Scientist: The target is a phosphoesterase from Bacillota: MKPVFIGVVSDSHGRFRELERMVEQAPDVSVWLHGGDYCNDGEDLSIYTGVPVYSVRGNNDFMSNFAAPECRKIRIDGMNIMLIHGHQWYGQQRLEKLVELGQTHAASLVAFGHTHRRFLKKTDGITILNPGSIGLPRDGHNGTYAVCTISKGILTNVRIYELTR

The starting minibinder is: MESINMPRVFSNPKLKELLQLLVKKSKEKGFSLSKMRRALVLLIALFDKKNGNMSESDIDWIVEKMKQEPD

Predicted structure:
């Protein structure tokens, strides 16, 4: 059985050229998850790649239609994933709420955005991931994104990448 | 801006296959995102009109038509 590759990207803020650079650099994925700000960039990514994209609304998605939800539960290869922007909470409360969200929905992965900073932590069997910002990073000079590997319903790898050049 | 029902495209195996071929050929021709979007709108419209009776030659036709149009 072949592994499933999931792309995770967030906070593109209309900088579609950075998403183009991401697509040129990243391995082929079965799906992209877009954490919001702006969720419409996720729709454009789907057209550009021909790959399904799941998006959520971020705190700056005023101009998005209401089709994009605030939170998504996504099932891929038998594994549950939660996607949410994360602007709903602050500081240490945010991590606690993201873990609770994963527990409530039996998710192995909770992906979020908002902070423009990479974050990766596994706790209580749940991986909490922020891919950072592809468009406006606050934790370095280059945009970032993540690729996750699912094999037989199990999250086997998570890696965050920086755009080069 | 046109709204495209991407979930419908990905839930239909034939339409998904045609999309992937359209994206491949669009990139070979250097189409902008705007032109790729219009090509996809046309693909969906033709798919519905022909009740899904489409092949690679229909994709070639769409690409050639879009190549002639301005961005």
């Amino acid at each position: 059985m072949k592994p499933v590759f999931i792309g995770v990207v967030s906070d593109s803020h209309g900088r579609f050229r950075e998403l183009e650079r991401m697509v040129e650099q990243a391995p082929d994925v079965s799906v992209w998850l877009h954490g919001g700000d702006y969720c419409n960039d996720g729709e454009d990514l789907s057209i550009y790649t021909g790959v399904p994209v799941y998006s959520v609304r971020g705190n700056n998605d005023f101009m998005s239609n209401f089709a994009a939800p605030e939170c998504r539960k996504i099932r891929i290869d038998g594994m549950n994933i939660m996607l949410i922007h994360g602007h709903q909470w602050y500081g240490q409360q945010r991590l606690e709420k993201l873990v609770e969200l994963g527990q409530t929905h039996a998710a192995s992965l909770v992906a979020f955005g908002h902070t423009h900073r990479r974050f990766l932590k596994k706790t209580d069997g749940i991986t909490i991931l922020n891919p950072g910002s592809i468009g406006l990073p606050r934790d370095g000079h280059n945009g970032t994104y993540a690729v996750c590997t699912i094999s037989k319903g199990i999250l086997t790898n998570v890696r965050i990448y920086e755009l080069t050049r | 801006m046109e709204s495209i029902n991407m979930p419908r495209v990905f839930s239909n195996p034939k339409l998904k296959e045609l999309l992937q071929l359209l994206v491949k050929k669009s990139k070979e021709k250097g189409f902008s995102l705007s032109k790729m979007r219009r090509a996809l709108v046309l693909l969906i419209a033709l798919f519905d009109k022909k009740n899904g009776n489409m092949s690679e030659s229909d994709i070639d036709w769409i690409v050639e038509k879009m190549k002639q149009e301005p961005d």

Colleague: Every structure and effect on binding here is a computed prediction, presumably a reasonable guess, but not a measurement.

Scientist: The binder's Lys27 lies against the target's Tyr48 and hydrogen-bonds to its backbone. Hypothetically, would changing lysine 27 to methionine make binding worse or better?

Colleague: Far worse, as predicted, and no reliable pose emerges. Methionine is similarly long but lacks the amino group, so the missing hydrogen bond probably matters.

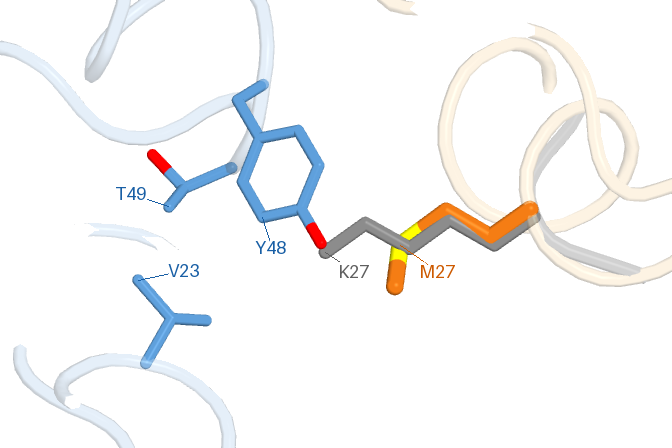
Lysine 27 (gray) to methionine (orange), overlaid on the earlier pose, with target Val23, Tyr48 and Thr49 (blue). In every panel, a dashed line is a polar contact in that particular model; some don't hold up in repeat predictions, and the text doesn't count them.

Scientist: The binder's Leu33, in helix 3, contacts target Phe16, Asp44 and Ile47. How does changing leucine 33 to isoleucine affect recognition?

Colleague: Predicted recognition improves, making this the best design so far. Ile33 keeps those partners and adds Tyr48, while binder Met36 reaches target Ile47. Branching nearer the backbone may settle the surrounding packing.

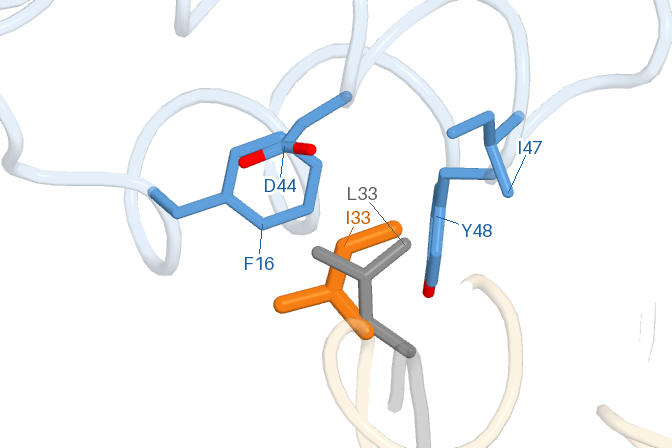
Leucine 33 to isoleucine, with target Phe16, Asp44, Ile47 and Tyr48.

Scientist: I'm deciding whether to order phenylalanine 10 to tryptophan. This helix 1 residue covers target Gly50, Val51 and Pro52. Better or worse?

Colleague: Worse; predicted binding drops sharply. Tryptophan keeps those contacts and hydrogen-bonds to target Ser46, but binder Leu19 and Val23 lose target Gly50 and Thr49. The larger ring may disturb how the binder sits.

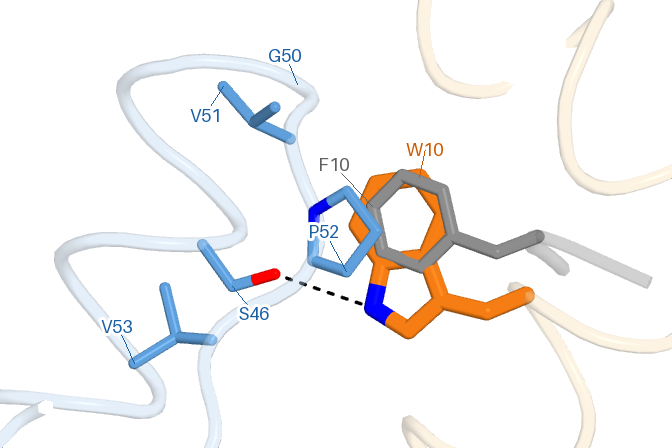
Phenylalanine 10 to tryptophan, with target Ser46, Gly50, Val51 and Pro52.

Scientist: Is binding lost with lysine 27 to leucine, at the hydrogen bond to target Tyr48?

Colleague: Yes, predicted binding declines steeply, leaving the placement uncertain. Leucine's hydrocarbon side chain cannot donate that bond, which is the likely problem.

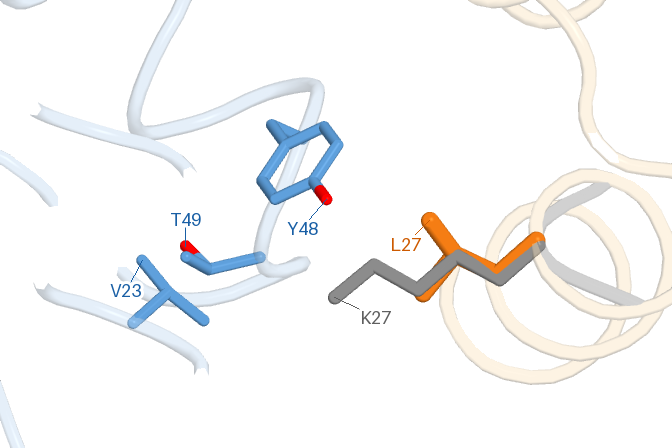
Lysine 27 to leucine, overlaid on the earlier pose, near target Tyr48 and Thr49.

Scientist: The binder's Arg37 forms salt bridges with target Glu43 and Asp44 and leans on Ile47. Would arginine 37 to isoleucine make binding worse or better?

Colleague: Much worse in the prediction, with no dependable pose. Isoleucine presumably leaves those acidic side chains without their positive partner.

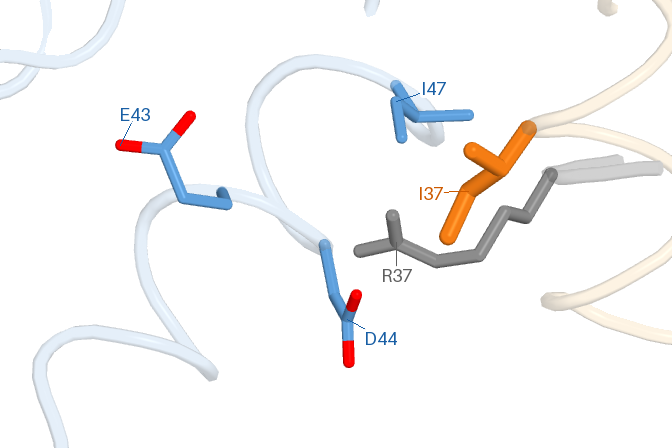
Arginine 37 to isoleucine, with target Glu43, Asp44 and Ile47.

Scientist: I wonder how recognition responds to lysine 27 to glutamate, where the binder meets target Tyr48.

Colleague: Predicted recognition suffers greatly, and no convincing complex forms. Glutamate cannot replace the hydrogen-bond donor, and its negative charge probably suits a backbone carbonyl poorly.

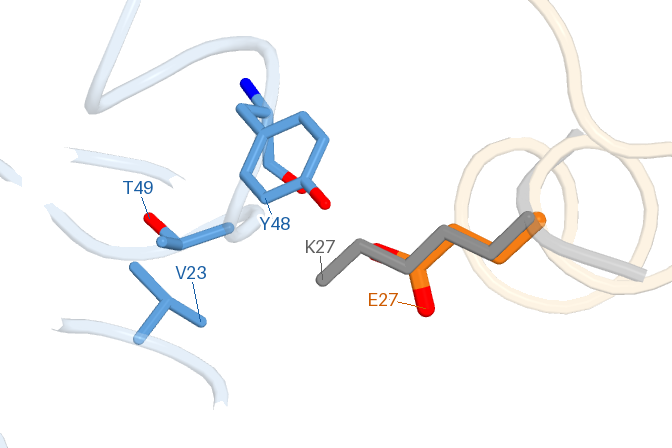
Lysine 27 to glutamate, overlaid on the earlier pose, near target Tyr48 and Thr49.

Scientist: The binder's loop residue Ile4 grazes target Glu43 and Ile47. If I order isoleucine 4 to threonine, should I expect better or worse binding?

Colleague: Worse; expected binding drops a long way. Threonine brushes the same residues, so the contacts don't explain it.

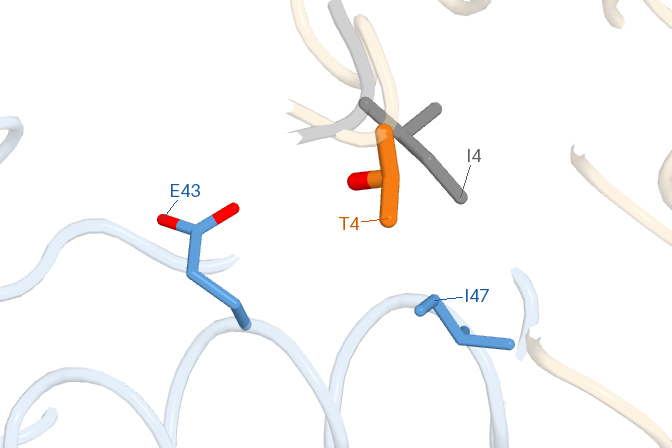
Isoleucine 4 to threonine, with target Glu43 and Ile47.

Scientist: The binder's Val23, in helix 2, rests on target Thr49. Is binding lost with valine 23 to phenylalanine?

Colleague: Yes, modelled binding declines severely, without a trustworthy pose. The ring may be too bulky for the space valine fills.

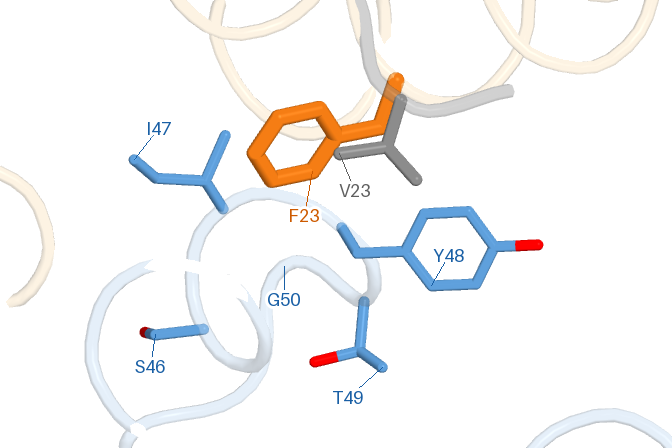
Valine 23 to phenylalanine, with target Ser46 through Gly50.

Scientist: The binder's Lys16, also in helix 2, has no consistent target contact. Would lysine 16 to arginine make binding worse or better?

Colleague: Better, by prediction, and the change is carried forward. Arginine just reaches target Pro52. Its longer side chain may help, though so faint a contact explains little.

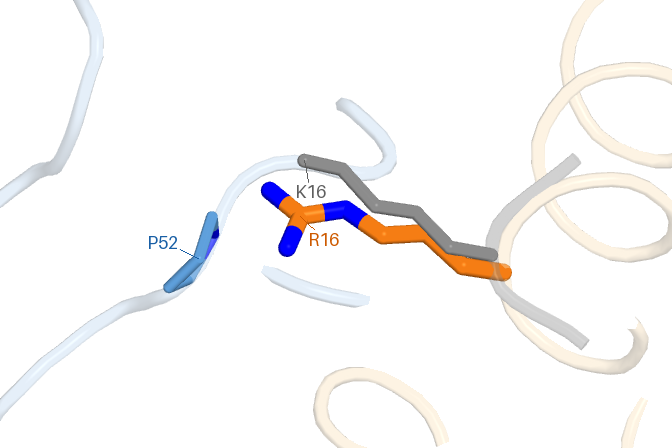
Lysine 16 to arginine, with target Pro52.

Scientist: The binder's Met1 skims target Asn40. Could you help me understand what methionine 1 to valine does to recognition?

Colleague: Predicted recognition improves, giving the best design so far. Valine lightly touches target Asn40 and now Phe66. A compact hydrophobic group may fit more easily there, but the evidence is thin.

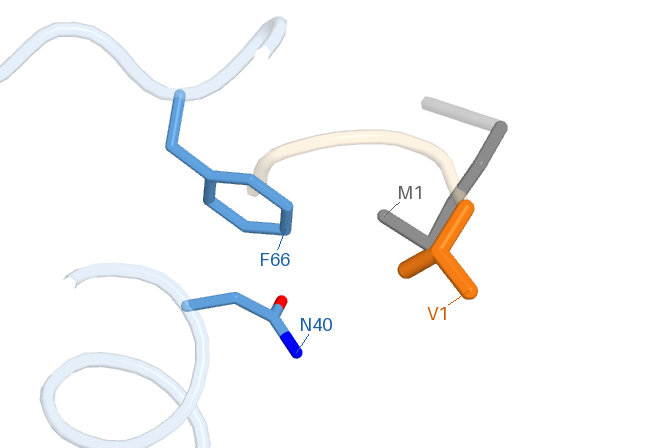
Methionine 1 to valine, with target Asn40 and Phe66.

Scientist: I'm considering reverting isoleucine 33 to leucine. It currently contacts target Phe16, Asp44, Ile47 and Tyr48. Does that variant bind better or worse?

Colleague: Worse; computed binding drops heavily. Leucine keeps those partners, but binder Met36 loses target Ile47, and binder Ser3 and Ile4 lose hydrogen bonds to target Glu43. Isoleucine's advantage may therefore lie in positioning other binder residues.

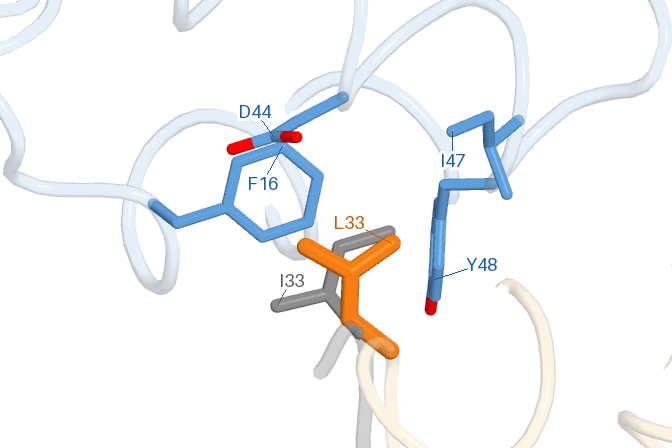
Isoleucine 33 to leucine, with target Phe16, Asp44, Ile47 and Tyr48.

Scientist: Is binding lost with lysine 27 to asparagine, opposite the backbone of target Tyr48?

Colleague: Yes, predicted binding declines greatly, and the pose is unresolved. Asparagine can donate a hydrogen bond, but probably lacks the necessary reach or positive charge.

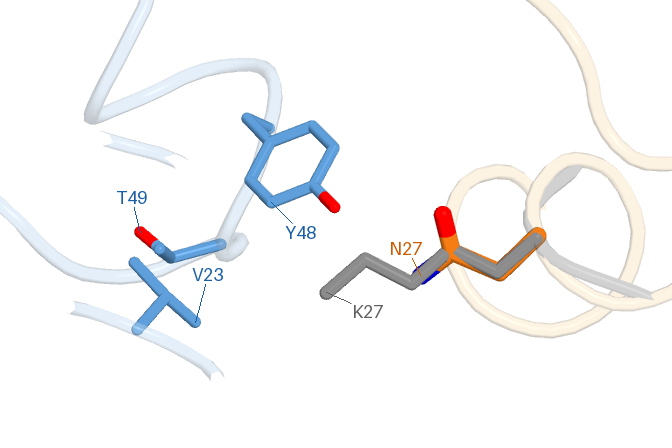
Lysine 27 to asparagine, overlaid on the earlier pose, near target Tyr48 and Thr49.

Scientist: With Val1 and Arg16 now in the binder, would phenylalanine 10 to tryptophan, over target Gly50, Val51 and Pro52, be worse or better?

Colleague: Far worse again, as modelled. Tryptophan retains those contacts and bonds to target Ser46, but binder Met6 loses Ser46 and binder Ser3 loses target Glu43. In both trials, the extra bulk seems to cost contacts elsewhere.

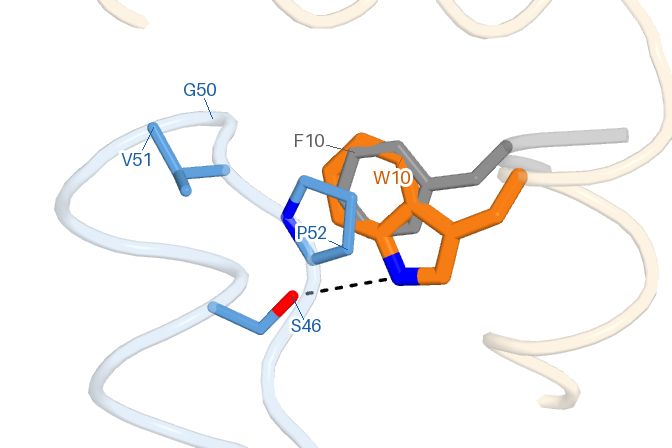
Phenylalanine 10 to tryptophan, with target Ser46, Gly50, Val51 and Pro52.

Scientist: The binder's Leu19, in helix 2, sits against target Gly50. What does leucine 19 to valine do to recognition?

Colleague: Predicted recognition suffers badly. Valine makes no lasting contact, and although binder Ile4 gains target Ile47, binder Ser3 loses its bond to target Glu43. Glycine has no side chain to meet it halfway, so valine is probably too short.

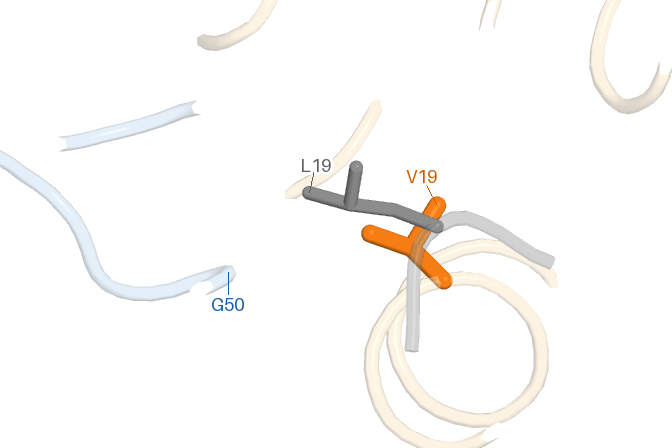
Leucine 19 to valine, with target Gly50.

Scientist: I'm weighing an order for leucine 40 to methionine, where helix 3 presses on target Ile47. Better or worse?

Colleague: Worse; predicted binding drops steeply. Methionine still touches Ile47, but binder Met6 no longer does, and binder Ser3 and Ile4 lose their bonds to target Glu43. The flexible, unbranched chain may support this patch less well.

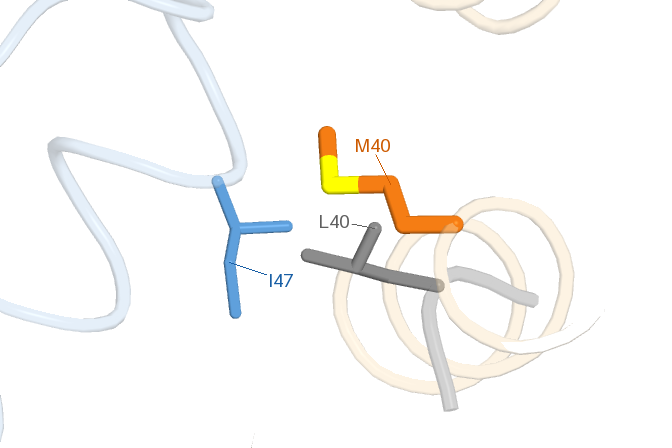
Leucine 40 to methionine, with target Ile47.

Scientist: The binder's Arg37 pairs with target Glu43 and Asp44, and now contacts Phe66 as well as Ile47. Is binding lost with arginine 37 to phenylalanine?

Colleague: Yes, computed binding declines sharply, with no credible placement. As with isoleucine, hydrophobic surface apparently cannot replace the salt bridges.

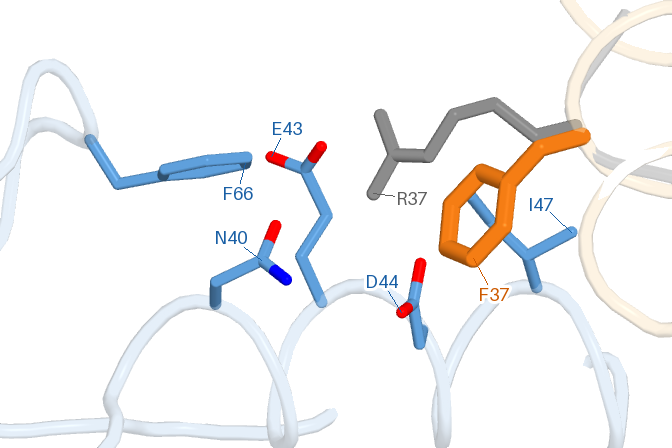
Arginine 37 to phenylalanine, overlaid on the earlier pose, near target Glu43, Asp44, Ile47 and Phe66.

Scientist: The backbone of binder Ile4 now hydrogen-bonds to target Glu43. Hypothetically, is isoleucine 4 to serine worse or better?

Colleague: Much worse, the prediction says. The binder shifts: Ser4 meets target Tyr54, hydrogen-bonds to Arg72 and pairs backbones with Lys73. Binder Val1 also finds new partners, while binder Met6 leaves target Ser46 and Ile47. Taken with threonine, this suggests that the position prefers a hydrophobic side chain.

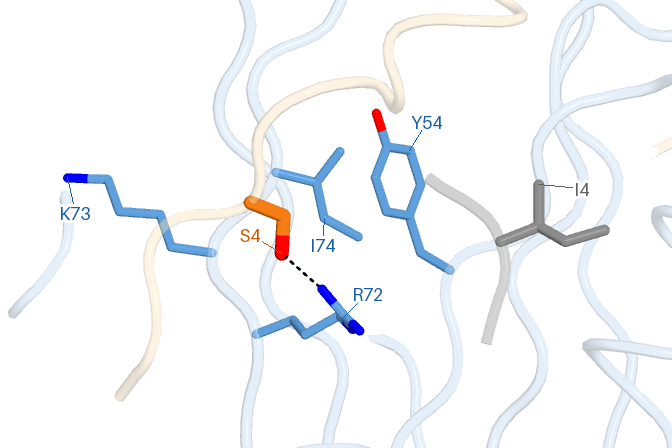
Isoleucine 4 to serine, with the earlier binder overlaid on the new pose, near target Tyr54, Arg72 and Lys73.

Scientist: How would isoleucine 33 to glutamate, amid target Phe16, Asp44, Ile47 and Tyr48, affect recognition?

Colleague: Predicted recognition suffers severely, and no clear pose remains. Glutamate probably buries a charge in a mostly hydrophobic patch and repels Asp44.

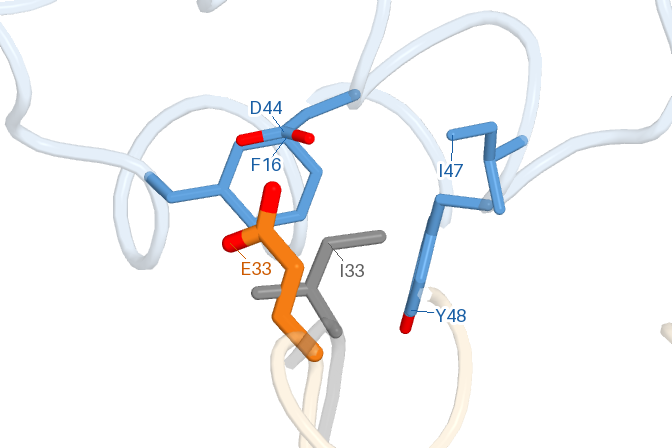
Isoleucine 33 to glutamate, overlaid on the earlier pose, near target Phe16, Asp44, Ile47 and Tyr48.

Scientist: Which design comes out best overall?

Colleague: The one combining leucine 33 to isoleucine, lysine 16 to arginine and methionine 1 to valine. It is predicted to bind far better than the start, with a confidently modelled interface: VESINMPRVFSNPKLRELLQLLVKKSKEKGFSISKMRRALVLLIALFDKKNGNMSESDIDWIVEKMKQEPD

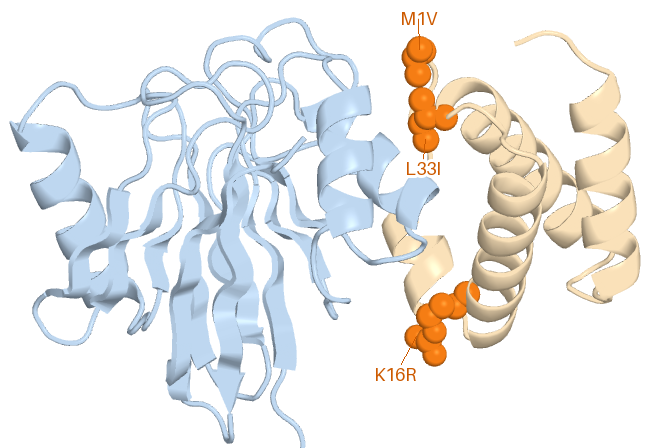
The final complex, with the target pale blue, the binder pale orange and the changed side chains as orange spheres.

Scientist: So what does this target want from a binder?

Colleague: The predictions favor a close fit along the target's Glu43 to Pro52, with two positively charged anchors. Binder Lys27 reaches the backbone of target Tyr48, and binder Arg37 pairs with target Glu43 and Asp44.

Around these, they favor hydrophobic side chains of particular shapes. The binder's Ile33, Met36 and Leu40 gather around target Ile47, while its Phe10, Leu19 and Val23 cover target Thr49 to Pro52. Near the binder's N-terminus, Ser3, Ile4 and Met6 hold target Glu43. At the edges, binder Val1 and Arg16 help despite only light contact.

They disfavor replacing either anchor, enlarging binder positions 10 or 23, shortening 19, or using a small polar residue at 4, leucine or glutamate at 33, or methionine at 40. A new hydrogen bond is no assurance of better predicted binding when existing contacts are lost with it.